Mutations in a nanobody directed at a Thermaceae nuclease domain

A protein surface that mixes greasy and charged side chains across strands and helices poses a chemical problem: a binder gains by covering nonpolar groups, but must compensate any polar group it takes out of water. The site considered here is such a surface, on the Phage-Barnase-EndoU-ColicinE5/D-RelE like nuclease 3 domain-containing protein from Thermaceae. All structures are generated by a model, and all effects on binding are predicted from those structures rather than measured.

The target sequence, which may be a single domain of the protein, is: MKLRSSLAIQDKIRQKHQVRLYEVAEAIRDPRRYTRRVEIEAEGTVYIIVGKTKSGRLLRVVYIAKKNGNWLKTALDAYPRDRKMYNRK

The starting binder, a nanobody (VHH) of 122 residues, is: QVQLVESGGGLVQAGGSLRLSCAASGSISSIREMGWYRQAPGKQRELVAVIVEDIIMFYADSVEGRSTISSDNAKNTVYLQLSSLKPEDTAVYYCNAERPPRGGRGTSPDYWGQGTQVTVSS

Predicted structure:
Amino acid sequence: MKLRSSLAIQDKIRQKHQVRLYEVAEAIRDPRRYTRRVEIEAEGTVYIIVGKTKSGRLLRVVYIAKKNGNWLKTALDAYPRDRKMYNRK
Amino acid sequence: QVQLVESGGGLVQAGGSLRLSCAASGSISSIREMGWYRQAPGKQRELVAVIVEDIIMFYADSVEGRSTISSDNAKNTVYLQLSSLKPEDTAVYYCNAERPPRGGRGTSPDYWGQGTQVTVSS
């Protein structure tokens, strides 16, 4: 899977959530990751990936599938519910 | 302890294409990001494109739609394909590689190649 990112999103997740793009890539590559799809009328299909970095950090990664690619919207530490769903796998 | 060697630069006519290569060697197992920067005479070095773990790509607005960054992990090489070249793309192009910061925070150590000249004639 290939993701695109903007400078604004990179800055947001780094400053607000202390998340680097390499951590997002690690979480997406986690073979035990959990993926959820949400349809939003104005935005289209939104995907939520819950995956673990190599350091053991559990992330919630959100992206939108558009015609021109998959676009990172945000990434942050997983919520307690995300961890619960991740551990069921 | 990481060495980066760029190649593929040269003189090309406007509208043409080039593929730049950056071969990485040394202690590269910790490298998570690689990218391309460029510096034109009298200007500051600017980001062109970044690839993260062969999954996330970022492109500067100035090359969006006419550049592609990719990697070949078997060769430890990152490529930048430039098309529809303009005289404004004339610059020395530098490869960059970045390690994660220790403990996940702080300054990331990075490594630079020697640069490769791209010259686009009108």

Residues are numbered sequentially along each chain, not by an antibody scheme. Each round mutates the baseline, meaning the best design so far, and is judged against it.

Round 1 makes D54G in the binder's CDR2 loop. The starting design has no reliably modelled position on the target, so Asp54 has no assignable partners. The change seems to hurt predicted binding. The variant cannot be placed either, and no contacts explain why trading a carboxylate for flexible glycine is unfavorable.

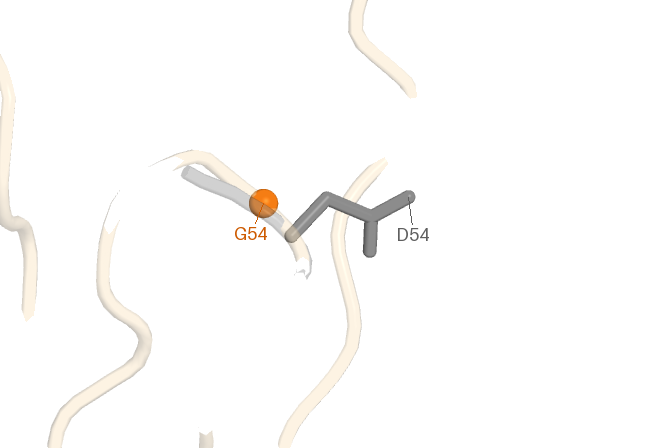
D54G, with no target residue near enough to draw; close-ups show the old side chain in gray, the new in orange and target residues in blue. Here and below, any dashes link polar atoms that lie close in one sampled model; the discussion ignores those that don't recur across predictions.

Round 2 replaces the same aspartate through D54P. The mutation is predicted to hurt binding, and the pose remains unresolved. Proline restricts the backbone where glycine loosens it, so their shared loss of the aspartate side chain may matter more than flexibility.

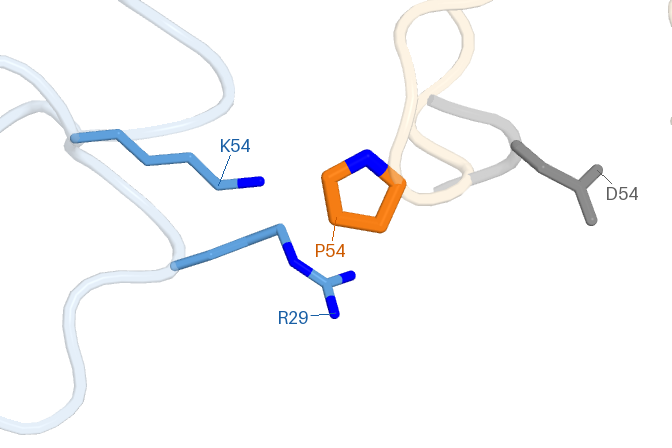
D54P, with target Arg29 and Lys54.

Round 3 makes R32Y in CDR1, where the contacts of Arg32 are likewise unknown. Computationally, this variant binds less favorably than the baseline. An aromatic ring replaces a positive charge, but without a dependable structure the cause stays open. The starting design is retained.

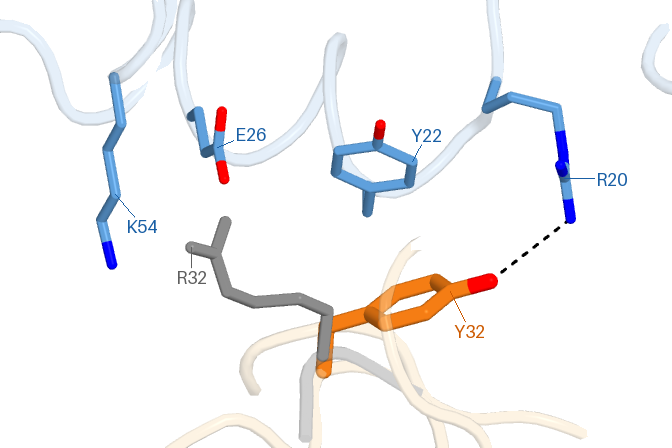
R32Y, with target Arg20, Tyr22, Glu26 and Lys54.

Round 4 makes M57I in CDR2, at a methionine with no defined partners. The predicted result is a gain in binding, and M57I enters the baseline. The complex is now modelled with confidence: binder Ile57 rests against target Lys2, and its backbone hydrogen-bonds to the backbones of target Leu3 and Ser5, in the manner of paired strands. Isoleucine branches at its beta carbon and favors an extended backbone, which plausibly steadies this pairing.

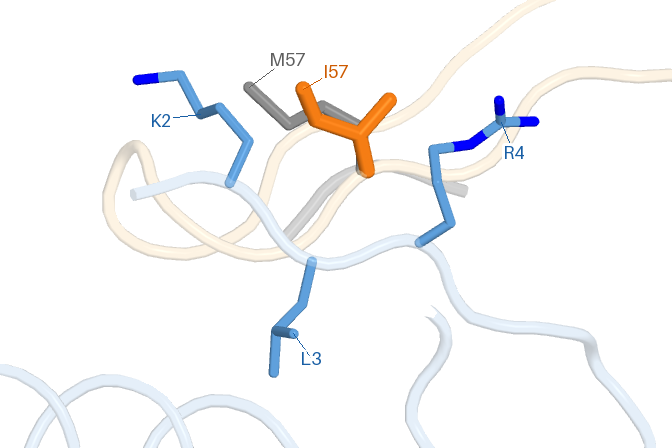
M57I, with target Lys2, Leu3 and Arg4.

Round 5 makes Y59D in CDR2, where Tyr59 lies against target Arg4. In the model the change seems to hurt, and it is dropped. The variant has no dependable pose. Although aspartate might be expected to attract arginine, the broad tyrosine ring probably offers packing that a short carboxylate cannot replace.

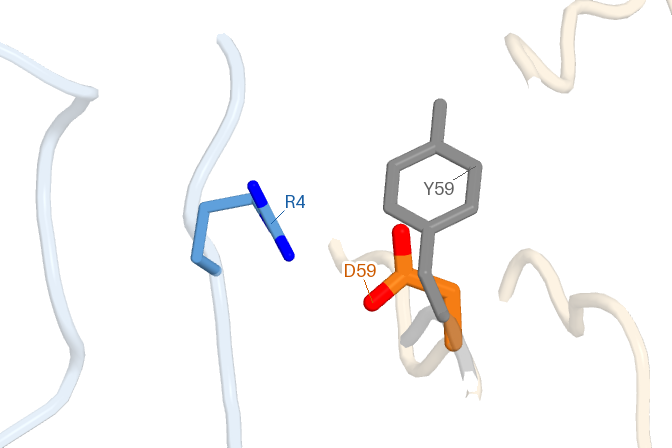
Y59D, with target Arg4.

Round 6 makes I55R. Ile55, in CDR2, forms a main-chain hydrogen bond with target Leu3 and nestles against target Ala25, Ile28 and Arg29, all helical residues. The mutation is predicted to hurt binding severely and is set aside. The binder can no longer be placed reliably, presumably because a long, charged side chain suits neither the nonpolar patch nor the neighboring target arginine.

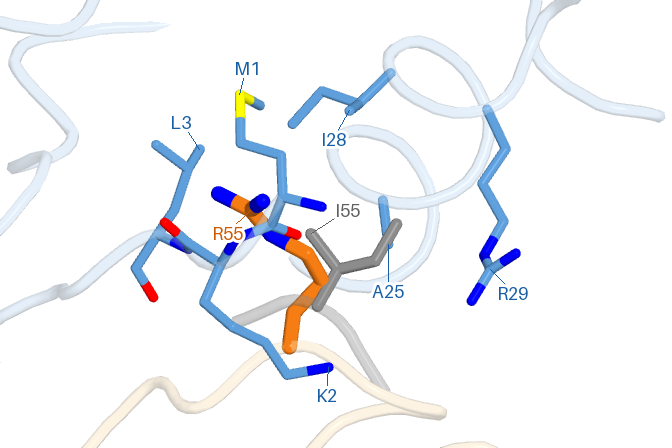
I55R, with target Leu3, Ala25, Ile28 and Arg29 among the residues drawn.

Round 7 makes F58D in CDR2, where Phe58 contacts target Ser5, Ser6 and Leu7. Computationally, the variant binds far less favorably than the baseline, which stands. No trustworthy pose emerges. Aspartate probably forfeits hydrophobic contact with the target leucine while putting a charge where shedding water is costly.

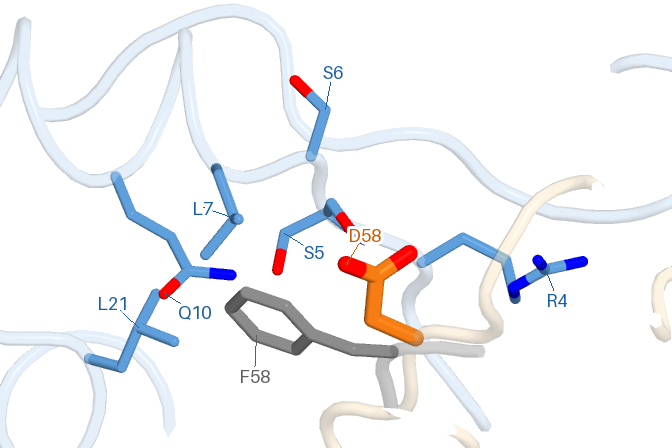
F58D, with target Arg4 through Leu7, Gln10 and Leu21.

Round 8 makes D54W. In the present baseline, binder Asp54 engages target Lys2 through a salt bridge and a backbone hydrogen bond. The result is a large predicted loss of binding, so the aspartate stays. The variant's placement is uncertain. Bulk may contribute, but glycine, proline and tryptophan all remove the negative charge, suggesting that the carboxylate is useful here.

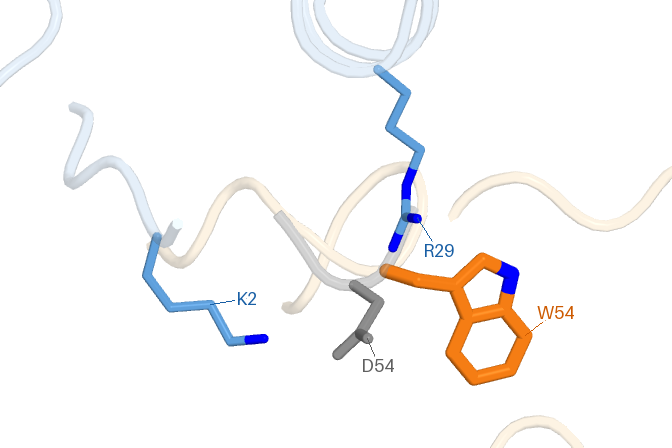
D54W, with target Lys2 and Arg29.

Round 9 makes I57H, at the isoleucine that touches target Lys2 and pairs with the backbone of target Leu3 and Ser5. The change seems to weaken modelled binding and is not kept. With histidine, as with the original methionine, the pose is undefined. Both can in principle make the same backbone bonds, so isoleucine's advantage may lie in its preference for strand geometry.

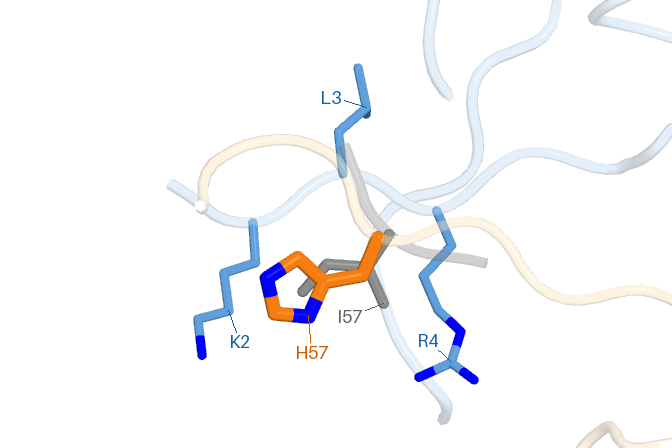
I57H, with target Lys2, Leu3 and Arg4.

Round 10 makes R105P in CDR3, where Arg105 has no persistent contact with the target. The mutation is predicted to be roughly neutral for binding, and the baseline is unchanged. Pro105 finds no lasting partner either, which probably explains why so different a residue is tolerated.

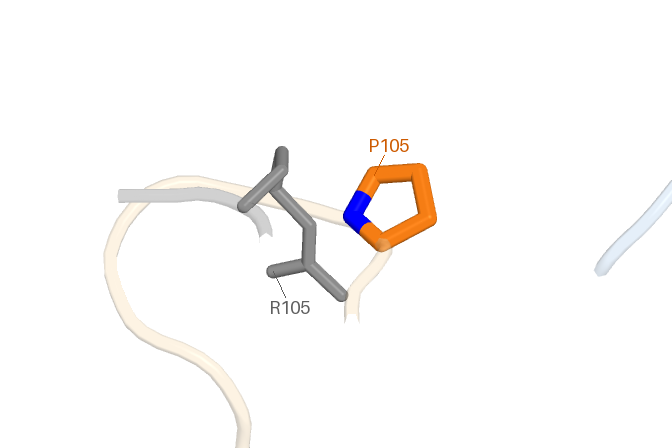
R105P, with no target residue near enough to draw.

Round 11 makes E53L in CDR2. Binder Glu53 touches target Ala25 and sits near the likewise negative target Glu26. Computationally, the variant binds more favorably than the baseline, and E53L is carried forward. Leu53 keeps the contact with Ala25, and binder Ile56 gains one with target Leu3. The likely benefit is relief of charge repulsion by a side chain that still packs well against alanine.

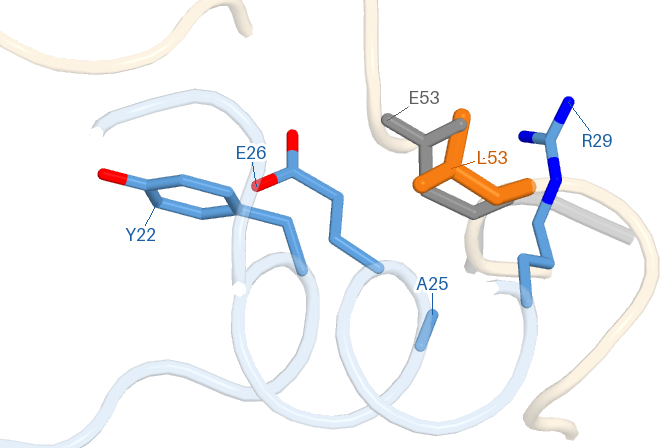
E53L, with target Tyr22, Ala25, Glu26 and Arg29.

Round 12 makes I56L on the E53L+M57I baseline. Ile56, in CDR2, sits among target Leu3, Leu21, Val24 and Ala25, a hydrophobic cluster spanning strand and helix. Predicted binding shows a large loss, and the mutation is discarded. No reliable complex is obtained. Leucine matches isoleucine in size and nearly in hydrophobicity, so the position of the branch probably matters, through fit or backbone preference.

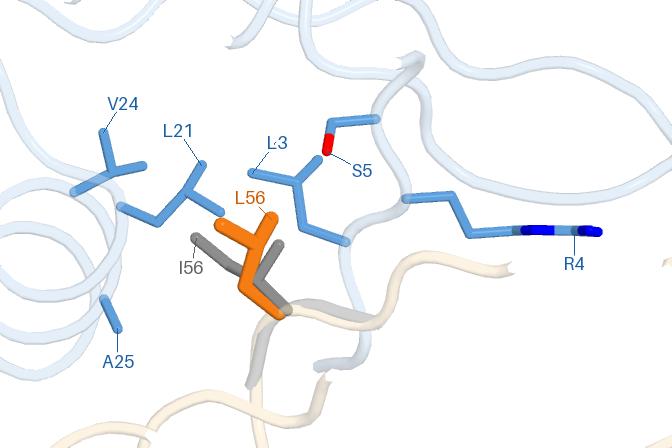
I56L, with target Leu3 through Ser5, Leu21, Val24 and Ala25.

Round 13 makes I55W. Binder Ile55 still bonds to the backbone of target Leu3 and leans on target Ala25, Ile28 and Arg29. The change seems to hurt predicted binding greatly, and isoleucine is retained. The variant has no settled pose. Tryptophan is largely nonpolar but, like arginine, is larger and lacks beta branching, suggesting that this position needs a compact shape.

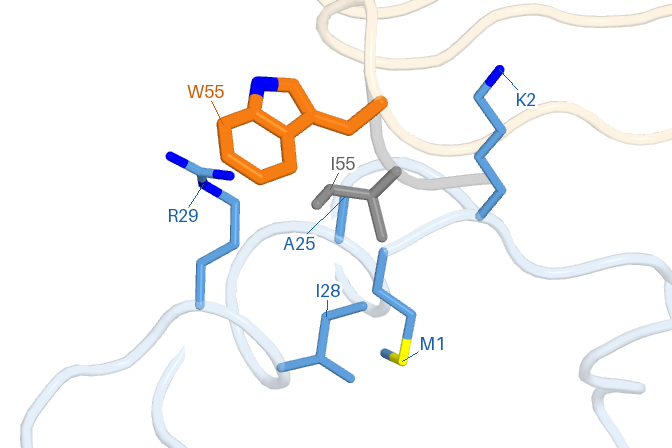
I55W, with target Met1, Lys2, Ala25, Ile28 and Arg29.

Round 14 makes G104H in CDR3, at a glycine with no consistent target contact. The mutation is computed to be about neutral for binding and is not adopted. His104 only grazes target Gln18 and Arg20, apparently too lightly to matter.

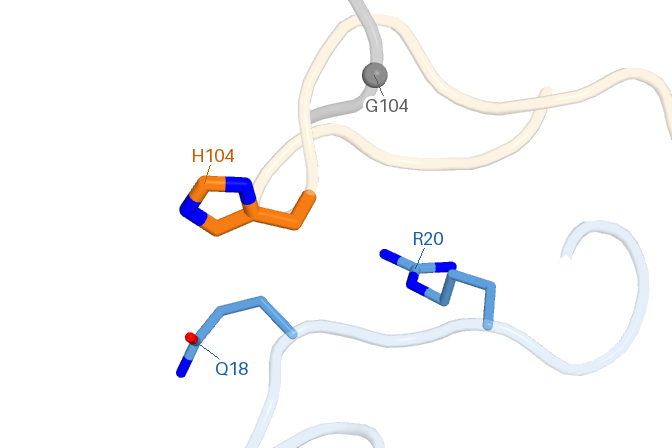
G104H, with target Gln18 and Arg20.

Round 15 makes I56F, again at the isoleucine surrounded by target Leu3, Leu21, Val24 and Ala25. Computationally, the variant binds far less favorably, and the baseline holds. Its position on the target is unresolved. The ring may crowd the cluster, but the leucine result suggests that losing isoleucine's particular shape is damaging even without added bulk.

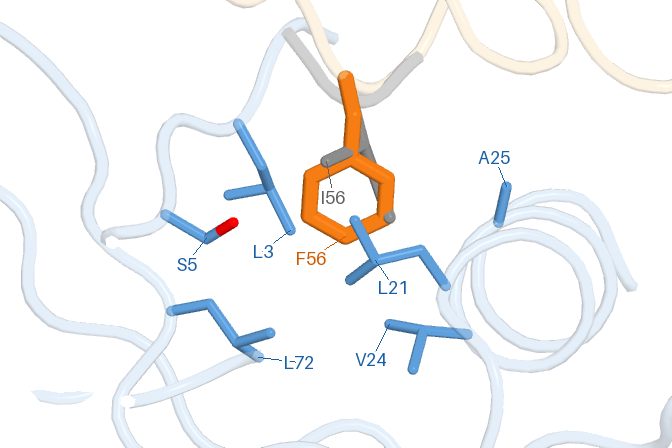
I56F, with target Leu3, Ser5, Leu21, Val24, Ala25 and Leu72.

Round 16 makes F58V. In this baseline, binder Phe58 rests against target Leu7. The result is a large predicted gain in binding, and F58V joins the baseline. Val58 contacts target Ser5 as well as Leu7, and binder framework residue Leu47 now reaches Leu7, while binder Ile57 loses its packing against target Lys2. Valine stays nonpolar, unlike the aspartate tried earlier, and its small, beta-branched side chain may both favor the strand and let the surfaces fit more closely.

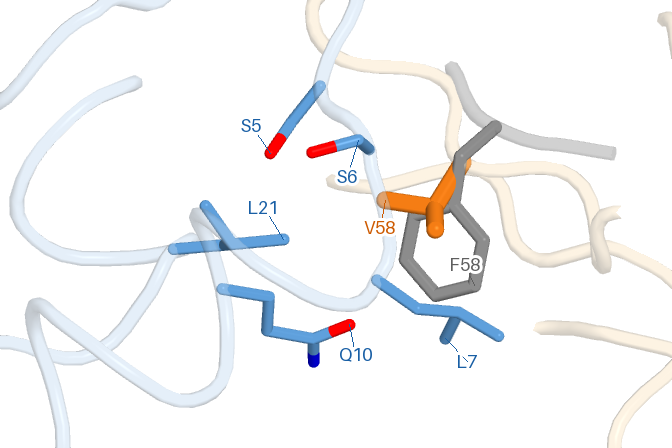
F58V, with target Ser5, Ser6, Leu7, Gln10 and Leu21.

Round 17 makes I28V in CDR1, where the binder's own Ile28 has no sustained target contact. The change seems to do essentially nothing to predicted binding and is not carried forward. Val28 also lacks a regular partner, consistent with a position outside the interface.

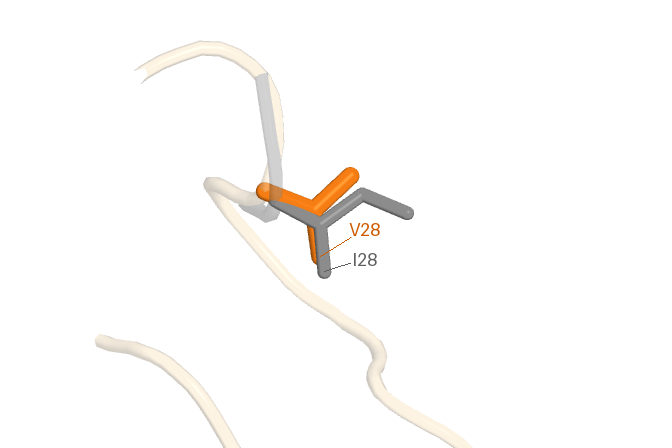
I28V in the binder, with no target residue near enough to draw.

The best design overall is E53L+M57I+F58V, which has a confidently modelled interface and is predicted to bind far better than the starting nanobody.

Its sequence is: QVQLVESGGGLVQAGGSLRLSCAASGSISSIREMGWYRQAPGKQRELVAVIVLDIIIVYADSVEGRSTISSDNAKNTVYLQLSSLKPEDTAVYYCNAERPPRGGRGTSPDYWGQGTQVTVSS

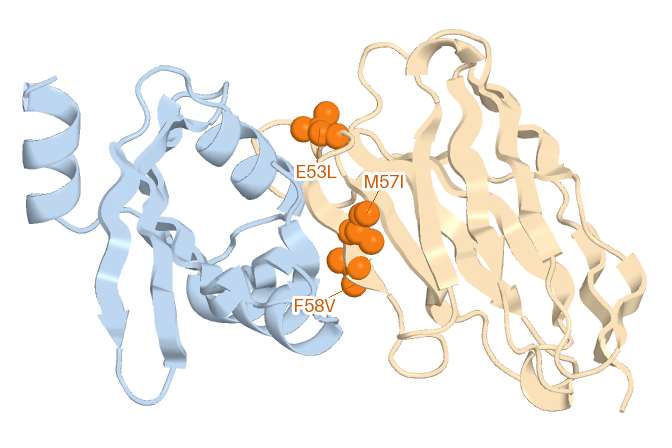
The whole final complex, with the target in pale blue, the binder in pale orange and side chains that differ from the start as orange spheres.

Against this target, the predictions favor a CDR2 that lies as a strand beside the target's N-terminal strand, with binder Ile55 and Ile57 bonding to the backbone of target Leu3, and Ile57 also to that of Ser5. Binder positions 55 to 58 do best with compact, beta-branched hydrophobic residues: Ile55 against the target helix, Ile56 in the cluster between strand and helix, Ile57 along target Arg4, and Val58 on target Ser5 and Leu7.

Around this core, the models prefer leucine to glutamate at binder position 53 near target Glu26, aspartate at 54 for target Lys2, and tyrosine at 59 for target Arg4. Binder Arg32 ends up against target Tyr22 and in a salt bridge with Glu26, which may account for the R32Y result. Other modelled contacts remain untested by mutation: binder Glu64 pairs with target Arg4, binder Val52, Pro100 and Pro101 meet target Tyr22, and binder Gly106 and Ser108 hydrogen-bond to target Arg20. The mutations tried at binder positions 28, 104 and 105 make little difference.

The predictions disfavor charged or bulky aromatic residues in the core strand and the removal of binder Asp54 or Tyr59. They also caution against treating hydrophobic residues as interchangeable, since at position 56 even leucine cannot stand in for isoleucine.